# Fitting a nanobody to the ATP synthase epsilon subunit

The target is the epsilon subunit of F0F1 ATP synthase from Bacteroidales. The site consists mostly of β-strands, where aromatic side chains lie among glutamates and an arginine. A binder must therefore cover nonpolar surface without stranding charges or backbone groups that water would otherwise satisfy. All structures and binding effects described here come from computation, not laboratory measurement.

Target sequence: MLVNVYTPEFTRSFEASAVFLPGSSAPFEVLPGHAPIISTLEAGELRWRGAEGEESLAIKSGAVRVSNDTVEICAEV

Starting nanobody: QVQLQESGGGLVQAGGSLRLSCAVSGISIRSYAMYWYRQAPGKQRELVAIILKGGLKLYADSAKGRFTISRDNTKNTVYLQMDNLKPEDTAVYYCNARTVDEDYWGQGTQVTVSS

This is the structural model for those sequences.
């Protein structure tokens, strides 16, 4: 999956096999083939599994859009 | 006691280079995302760079291509290599160690870039 992270300070793209998101209703996971979704994100840990292992980034708030195995995240860090 | 101590700041001419260090005690930086921030007089503190626990590096647009963040988990130290410095880079630079639950700051080191 292609992951695009947008913040006021930086933009970064990377590949991930799984993305874990602090959804405002509940935490959720995005895997390849996930149905389209738009959700808000609350304060918590954005976590993903990449080629070199797992990474995480603390965020204060955000939103996510999933479509066609692309995960687009707008966040405040 | 957790302590982050920045060093390596100073006065440098435009186009020059500096290497900042952040020596950390009381925690193992291996478990933390490590950040560099800067604050110029009269301005809000702004992000410069992040190095995540897994080693991924993220840079603010102002730092991209000129600054390099790195970490040495065995020395419990984080670095910021600053190249091609500009007067606009003049600020106090702060090291920060963060998880979702924890937020530790250093006291800062002054960087002054003269034209």
């Amino acid at each position: 999956m292609l992951v695009n992270v947008y913040t006021p300070e930086f933009t970064r793209s990377f590949e991930a096999s799984a993305v874990f998101l602090p959804g405002s209703s509940a935490p959720f996971e995005v895997l390849p083939g996930h149905a389209p979704i738009i959700s808000t994100l609350e304060a918590g840990e954005l976590r993903w599994r990449g080629a070199e292992g797992e990474e995480s980034l603390a965020i204060k708030s955000g939103a996510v859009r999933v479509s066609n195995d692309t995960v687009e995240i707008c966040a405040e860090v | 006691q957790v302590q982050l101590q920045e060093s390596g700041g100073g006065l440098v001419q435009a186009g020059g280079s500096l290497r900042l260090s952040c020596a950390v005690s009381g925690i193992s930086i291996r478990s933390y995302a490590m950040y560099w921030y800067r604050q110029a007089p009269g301005k809000q503190r702004e992000l410069v760079a992040i190095i995540l626990k897994g080693g991924l590096k993220l840079y603010a647009d102002s730092a991209k291509g000129r600054f390099t963040i790195s970490r040495d988990n065995t020395k419990n130290t984080v670095y910021l290599q600053m190249d091609n410095l500009k007067p606009e880079d003049t600020a106090v630079y702060y090291c920060n160690a963060r998880t979702v639950d924890e937020d530790y700051w250093g006291q800062g080191t002054q960087v002054t870039v003269s034209s």

Residues are numbered sequentially along each chain, not by an antibody scheme. All substitutions are in the binder, and each variant is built from and compared with the best design so far.

## 1. Ile50Leu and Leu58Gly

In the binder's CDR2, Ile50 rests against target Phe10, and Leu58 against target Phe10 and Arg12. The pair likely disfavors complex formation strongly, and the starting design stays.

No reliable binding geometry emerges. Glycine probably leaves the aromatic ring poorly covered, although this variant cannot separate the two substitutions.

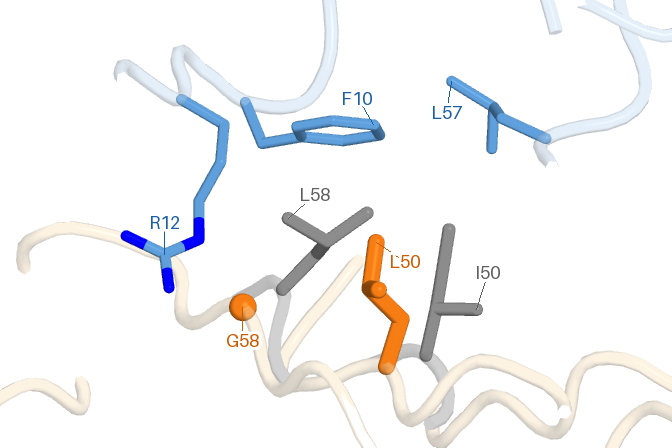
Ile50Leu and Leu58Gly near target Phe10, Arg12 and Leu57, with old side chains gray, new ones orange and target residues blue. Here and below, any dashes link polar atoms that lie close in one sampled model; the text goes by what most predictions agree on, which may be fewer bonds.

## 2. Tyr35Trp and Thr99Ser

Tyr35 in CDR1 grazes target Leu57 and Ala58, while Thr99 in CDR3 just reaches that alanine. In this variant, the predicted association is stronger than in the best design so far, and both substitutions carry forward.

Trp35 lies against target Phe10 and Val77, and binder Tyr37, in the framework, now packs and hydrogen-bonds with target Glu9. Ser99 remains marginal. The larger indole plausibly fills nonpolar space, but neither substitution is tested alone.

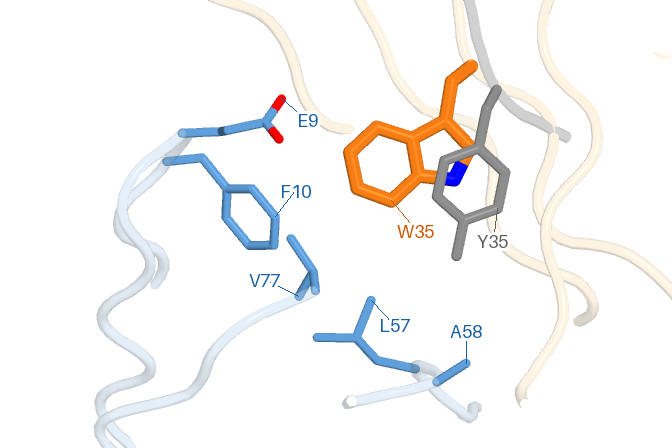
Tyr35Trp with target Glu9, Phe10, Leu57, Ala58 and Val77.

## 3. Lys53Gly and Lys57Arg

In CDR2, Lys53 forms a salt bridge with target Glu45, and Lys57 hydrogen-bonds through its backbone to target Arg12. Together the substitutions make predicted binding much weaker, and they are dropped.

The complex cannot be modelled with confidence. Glycine removes the charge that pairs with the glutamate and may also loosen the loop.

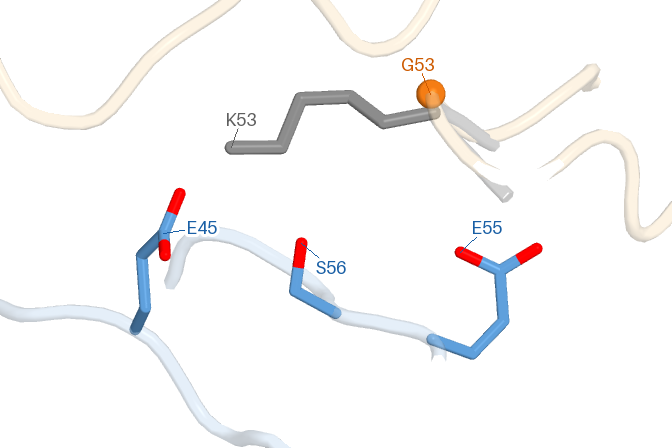
Lys53Gly overlaid on the earlier design's pose, with target Glu45, Glu55 and Ser56.

## 4. Lys57Arg

Here only Lys57, the backbone partner of target Arg12, changes. The modelled variant seems no different as a binder, so lysine stays.

Arginine keeps the hydrogen bond, as suits a main-chain contact. This points to Lys53Gly as the likely cause of the loss in variant 3.

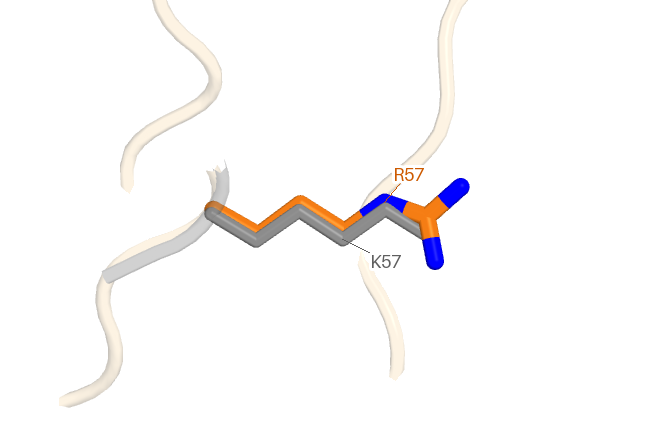
Lys57Arg, with no target residue close enough to be drawn.

## 5. Gly55Arg and Leu58Phe

Gly55 in CDR2 makes a backbone hydrogen bond to target Glu55, and Leu58 covers target Phe10 and Arg12. The prediction is far worse than for the best design so far, and neither substitution is kept.

Both positions retain their partners. Binder Lys53 gains a hydrogen bond to target Ser56, while binder Lys57 loses its bond to target Arg12. Added bulk at either position may displace the loop.

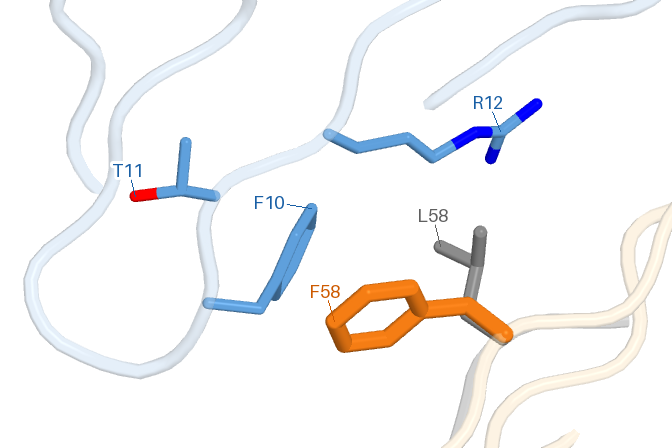
Leu58Phe with target Phe10, Thr11 and Arg12.

## 6. Leu56Phe and Arg98Tyr

Leu56 in CDR2 meets target Glu55 through packing and a backbone hydrogen bond, while Arg98 in CDR3 brushes target Glu9 and Val77. The computed result is a large regression, and the pair is set aside.

No dependable arrangement is found. A rigid ring may fit poorly at 56, or the arginine may matter more than its light contacts suggest.

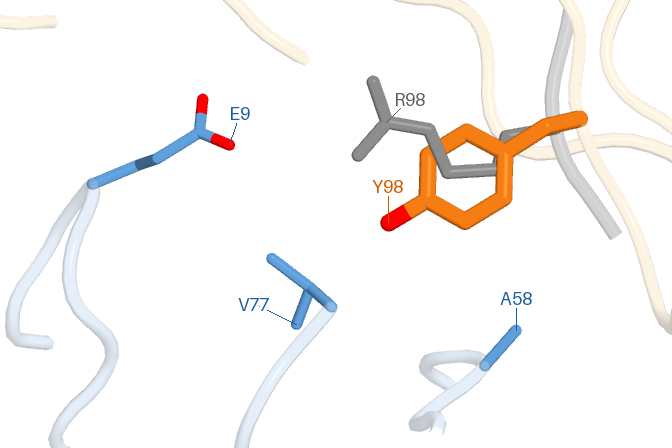
Arg98Tyr overlaid on the earlier design's pose, with target Glu9, Ala58 and Val77.

## 7. Leu56Met

Binder Leu56, which sits against target Glu55, now changes alone. Methionine likely favors complex formation and joins the best design so far.

Met56 keeps the backbone bond and contacts target Phe14 and Trp48 as well as Glu55. Binder Lys53 also gains a backbone bond to that glutamate. An unbranched, flexible chain with a polarizable sulfur probably settles against the aromatic rings more easily than leucine.

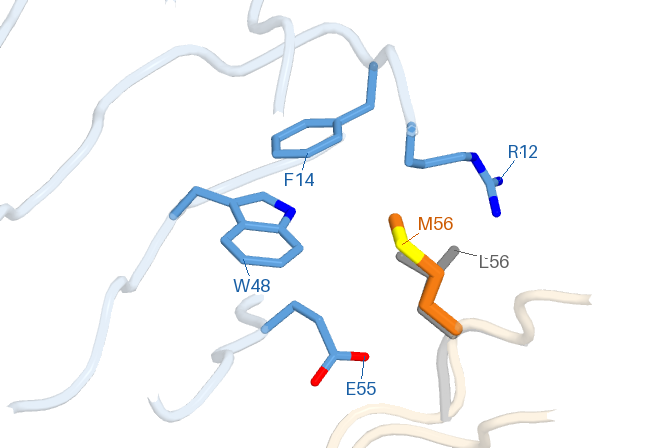
Leu56Met with target Arg12, Phe14, Trp48 and Glu55.

## 8. Gly54Asp

Gly54 in CDR2 also hydrogen-bonds through its backbone to target Glu55. With aspartate, the association is predicted to be far weaker, so glycine remains.

The binder has no trustworthy placement. A carboxylate near target Glu54 and Glu55 could be repelled, and the loop may need backbone angles that favor glycine.

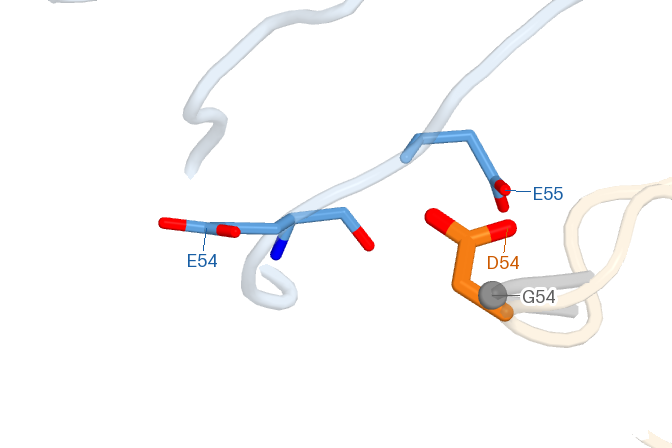
Gly54Asp overlaid on the earlier design's pose, with target Glu54 and Glu55.

## 9. Arg98Lys

Binder Arg98 lies at the fringe of the interface, near target Glu9 and Val77. Lysine makes predicted binding much weaker and is not adopted.

The complex becomes uncertain even though the charge is preserved, which such light contacts do not explain. The guanidinium group may help organize CDR3, a role that tyrosine in variant 6 could not fill either.

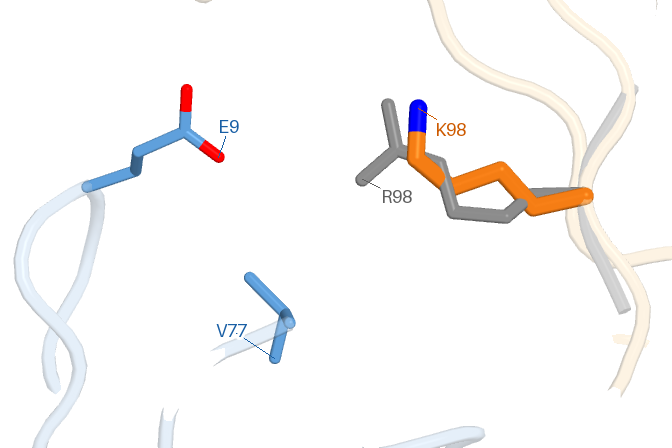
Arg98Lys overlaid on the earlier design's pose, with target Glu9 and Val77.

## 10. Leu58Glu and Ser99Ile

Binder Leu58 leans on target Phe10 and Arg12, and binder Ser99 skims target Ala58. In the model this variant seems a far weaker binder, and it goes no further.

No convincing complex forms. Glutamate could in principle pair with the arginine, but would put a charge against the phenyl ring. Isoleucine may separately crowd CDR3.

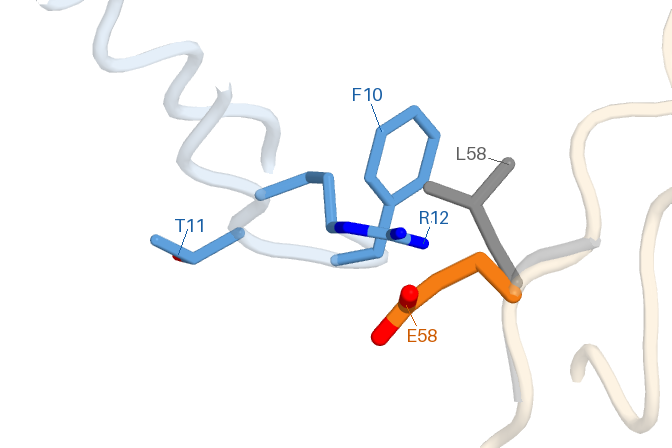
Leu58Glu overlaid on the earlier design's pose, with target Phe10, Thr11 and Arg12.

## 11. Leu52Asn

Leu52 in CDR2 nestles against target Trp48 and Glu55. Asparagine is predicted to be far worse than the best design so far, so leucine stays.

The binding geometry is unresolved. Asparagine branches at the same point as leucine, but its polar amide is probably a poor partner for the indole surface.

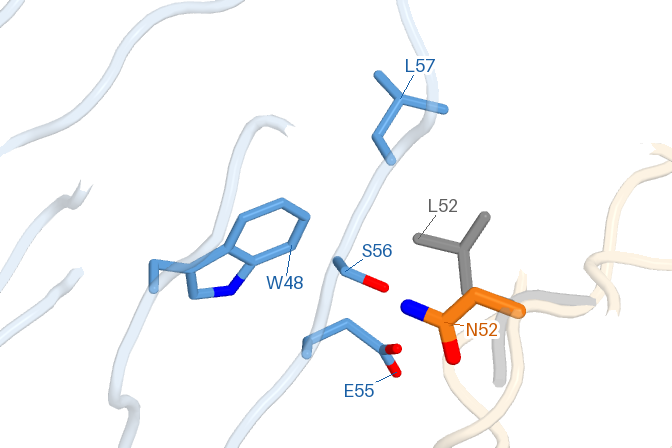
Leu52Asn overlaid on the earlier design's pose, with target Trp48, Glu55, Ser56 and Leu57.

## 12. Gly55Ala

Binder Gly55 contacts target Glu55 through its backbone. Adding a methyl group gives a predicted step backward, and glycine is retained.

That hydrogen bond survives, but binder Lys53 trades its backbone bond to target Glu55 for a hydrogen bond to target Ser56. Binder Met56 loses target Phe14, and binder Val100 loses target Ala58. The same Lys53 bond to target Ser56 appears in variant 5, suggesting that a side chain at 55 shifts the loop.

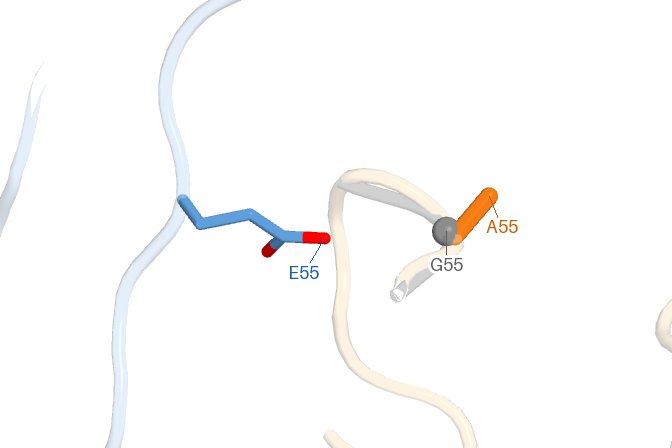
Gly55Ala with target Glu55.

## 13. Leu52Ile

Binder Leu52, against target Trp48 and Glu55, becomes its isomer. Isoleucine likely disfavors complex formation strongly and is discarded.

The model yields no secure placement. Size and hydrophobicity are preserved, so shape is the probable cause: branching next to the backbone may crowd the loop or miss the indole.

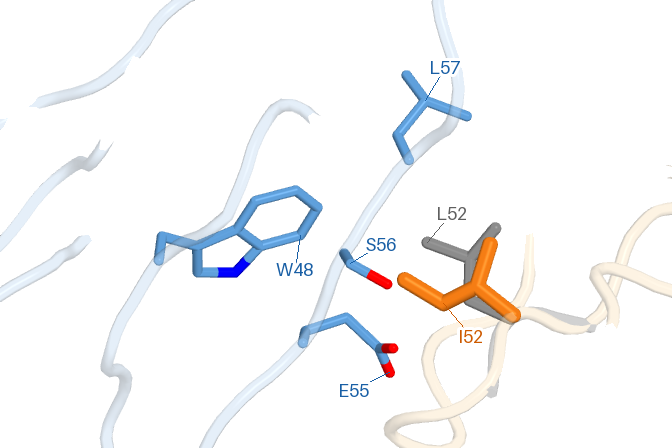
Leu52Ile overlaid on the earlier design's pose, with target Trp48, Glu55, Ser56 and Leu57.

## 14. Ile50Leu

Binder Ile50 touches target Phe10. With leucine, the predicted association is about as strong as in the best design so far, which keeps isoleucine.

Leu50 reaches the same ring, so either shape appears to serve. This makes Leu58Gly the likelier cause of the loss in variant 1, although the surrounding design has since changed.

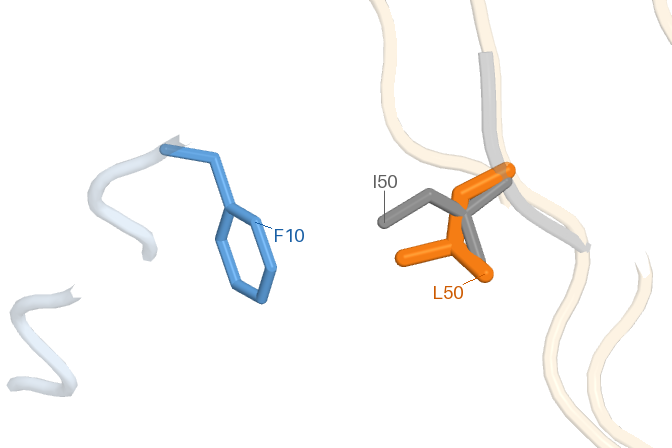
Ile50Leu with target Phe10.

## 15. Leu52Trp

Tryptophan replaces binder Leu52 beside target Trp48 and Glu55. It makes predicted binding much weaker and is not kept.

No well-defined complex results. Two indoles can stack favorably, but this space is probably too tight for the added ring system.

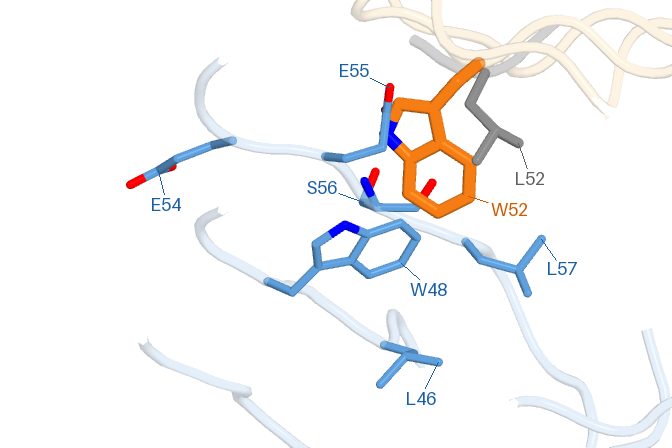
Leu52Trp overlaid on the earlier design's pose, with target Leu46, Trp48, Glu54, Glu55, Ser56 and Leu57.

## 16. Leu58Ile

Binder Leu58 spans target Phe10 and Arg12. The isoleucine variant seems a stronger binder in the model and becomes the best design so far.

Its partners are unchanged, so the contacts alone do not explain the gain. Isoleucine favors strand conformations and may steady the backbone while keeping the compact nonpolar cover that glycine, phenylalanine and glutamate would alter.

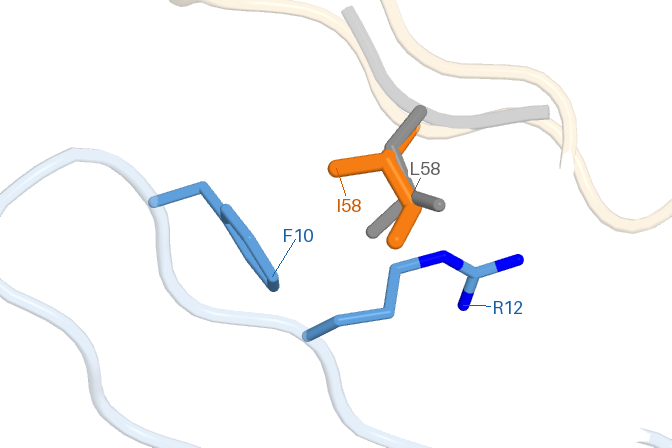
Leu58Ile with target Phe10 and Arg12.

## 17. Leu52Ile

This substitution returns with Ile58 in place, while binder Leu52 still lies against target Trp48 and Glu55. The prediction is far worse than for the best design so far, and leucine stays.

Again no reliable geometry appears, which supports a local shape requirement at 52.

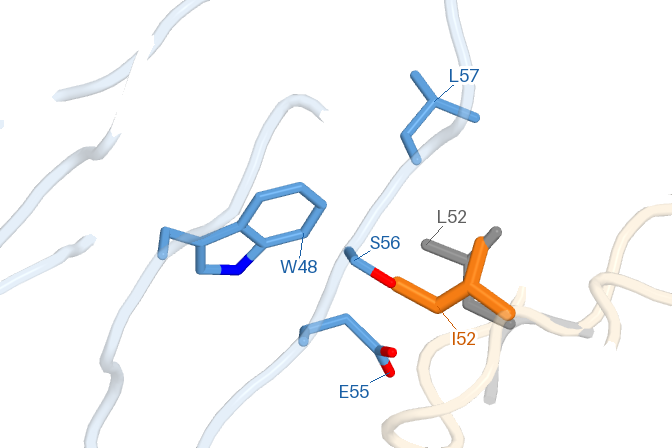
Leu52Ile overlaid on the earlier design's pose, with target Trp48, Glu55, Ser56 and Leu57.

## 18. Leu52Ala and Met56Asn

Binder Leu52 and Met56 share target Trp48 and Glu55, and the methionine also reaches target Arg12 and Phe14. The computed result is a large regression, so both original residues remain.

The binder cannot be placed with confidence. Shrinking one side chain and making the other polar probably uncovers the aromatic patch, though their separate effects are unknown.

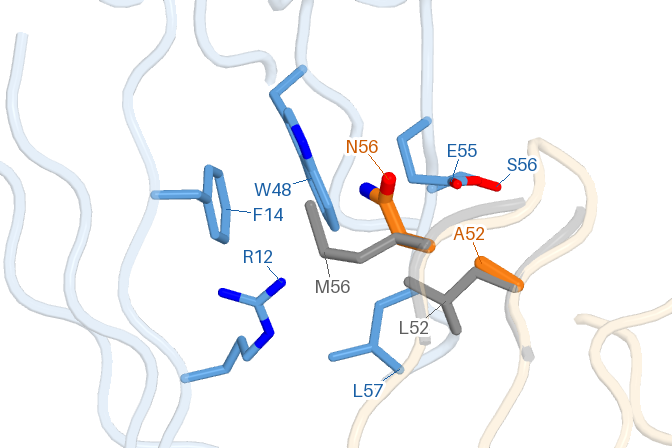
Leu52Ala and Met56Asn overlaid on the earlier design's pose, with target Arg12, Phe14, Trp48, Glu55, Ser56 and Leu57.

## 19. Leu52Arg and Ser99Leu

Binder Leu52 abuts target Trp48 and Glu55, while binder Ser99 has only a glancing contact with target Ala58. The pair likely disfavors complex formation strongly and is dropped.

The complex is again uncertain. Arginine might pair with the glutamate, but it is long and costly to bury where leucine seems to fit closely. Leucine at 99 may also contribute.

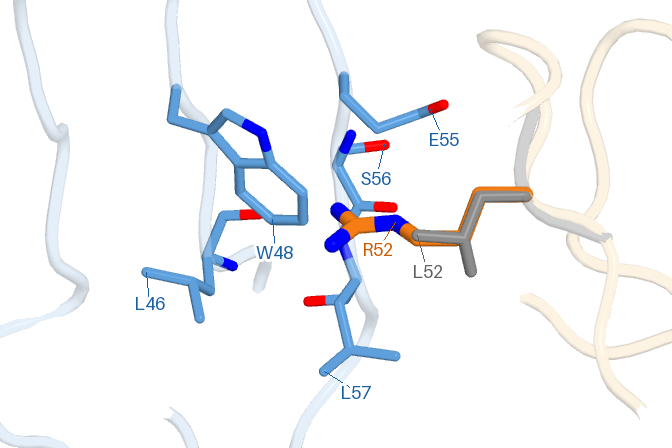
Leu52Arg overlaid on the earlier design's pose, with target Leu46, Trp48, Glu55, Ser56 and Leu57.

## The resulting design

The best design overall is variant 16, carrying Tyr35Trp, Leu56Met, Leu58Ile and Thr99Ser. Its interface is modelled with confidence, and it is predicted to bind far better than the starting nanobody.

Final sequence: QVQLQESGGGLVQAGGSLRLSCAVSGISIRSYAMWWYRQAPGKQRELVAIILKGGMKIYADSAKGRFTISRDNTKNTVYLQMDNLKPEDTAVYYCNARSVDEDYWGQGTQVTVSS

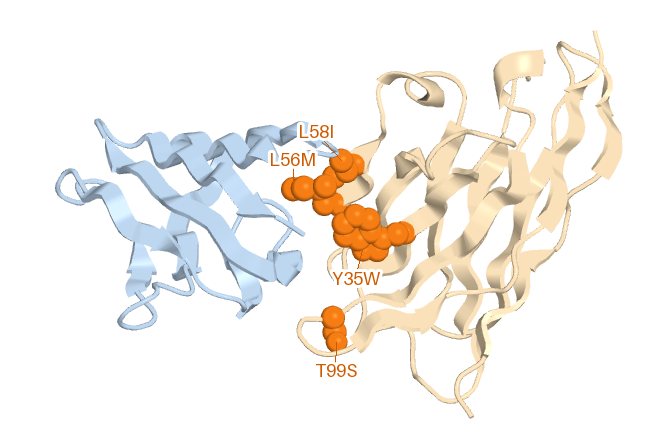
The whole final complex, with the target pale blue, the binder pale orange and side chains that differ from the start shown as orange spheres.

## What this target wants from a binder

The predictions favor closely fitted nonpolar cover over two aromatic patches. Target Phe10 is surrounded by binder Trp35, Leu47, Ile50 and Ile58. Position 50 accepts leucine too, while 58 does best with isoleucine. At target Trp48, the predictions favor leucine at binder position 52 over every alternative tried, and a flexible methionine at 56 that extends to target Phe14.

Between these packing residues, binder positions 53 to 56 make backbone hydrogen bonds to target Glu55. The favored loop has glycines at 54 and 55, and a lysine at 53 that pairs with target Glu45. Elsewhere, binder Tyr37 hydrogen-bonds to target Glu9, and binder Val100 rests on target Gly44 and Ala58. Binder position 57 takes lysine or arginine, whereas 98 prefers arginine despite its light contacts.

The predictions argue against adding side chains at binder 54 or 55, removing the lysine at 53, or changing the size, branching or polarity of 52. Glycine, phenylalanine or glutamate at 58, phenylalanine or asparagine at 56, and larger aliphatic residues at 99 are also suspect, though each appears only in paired substitutions.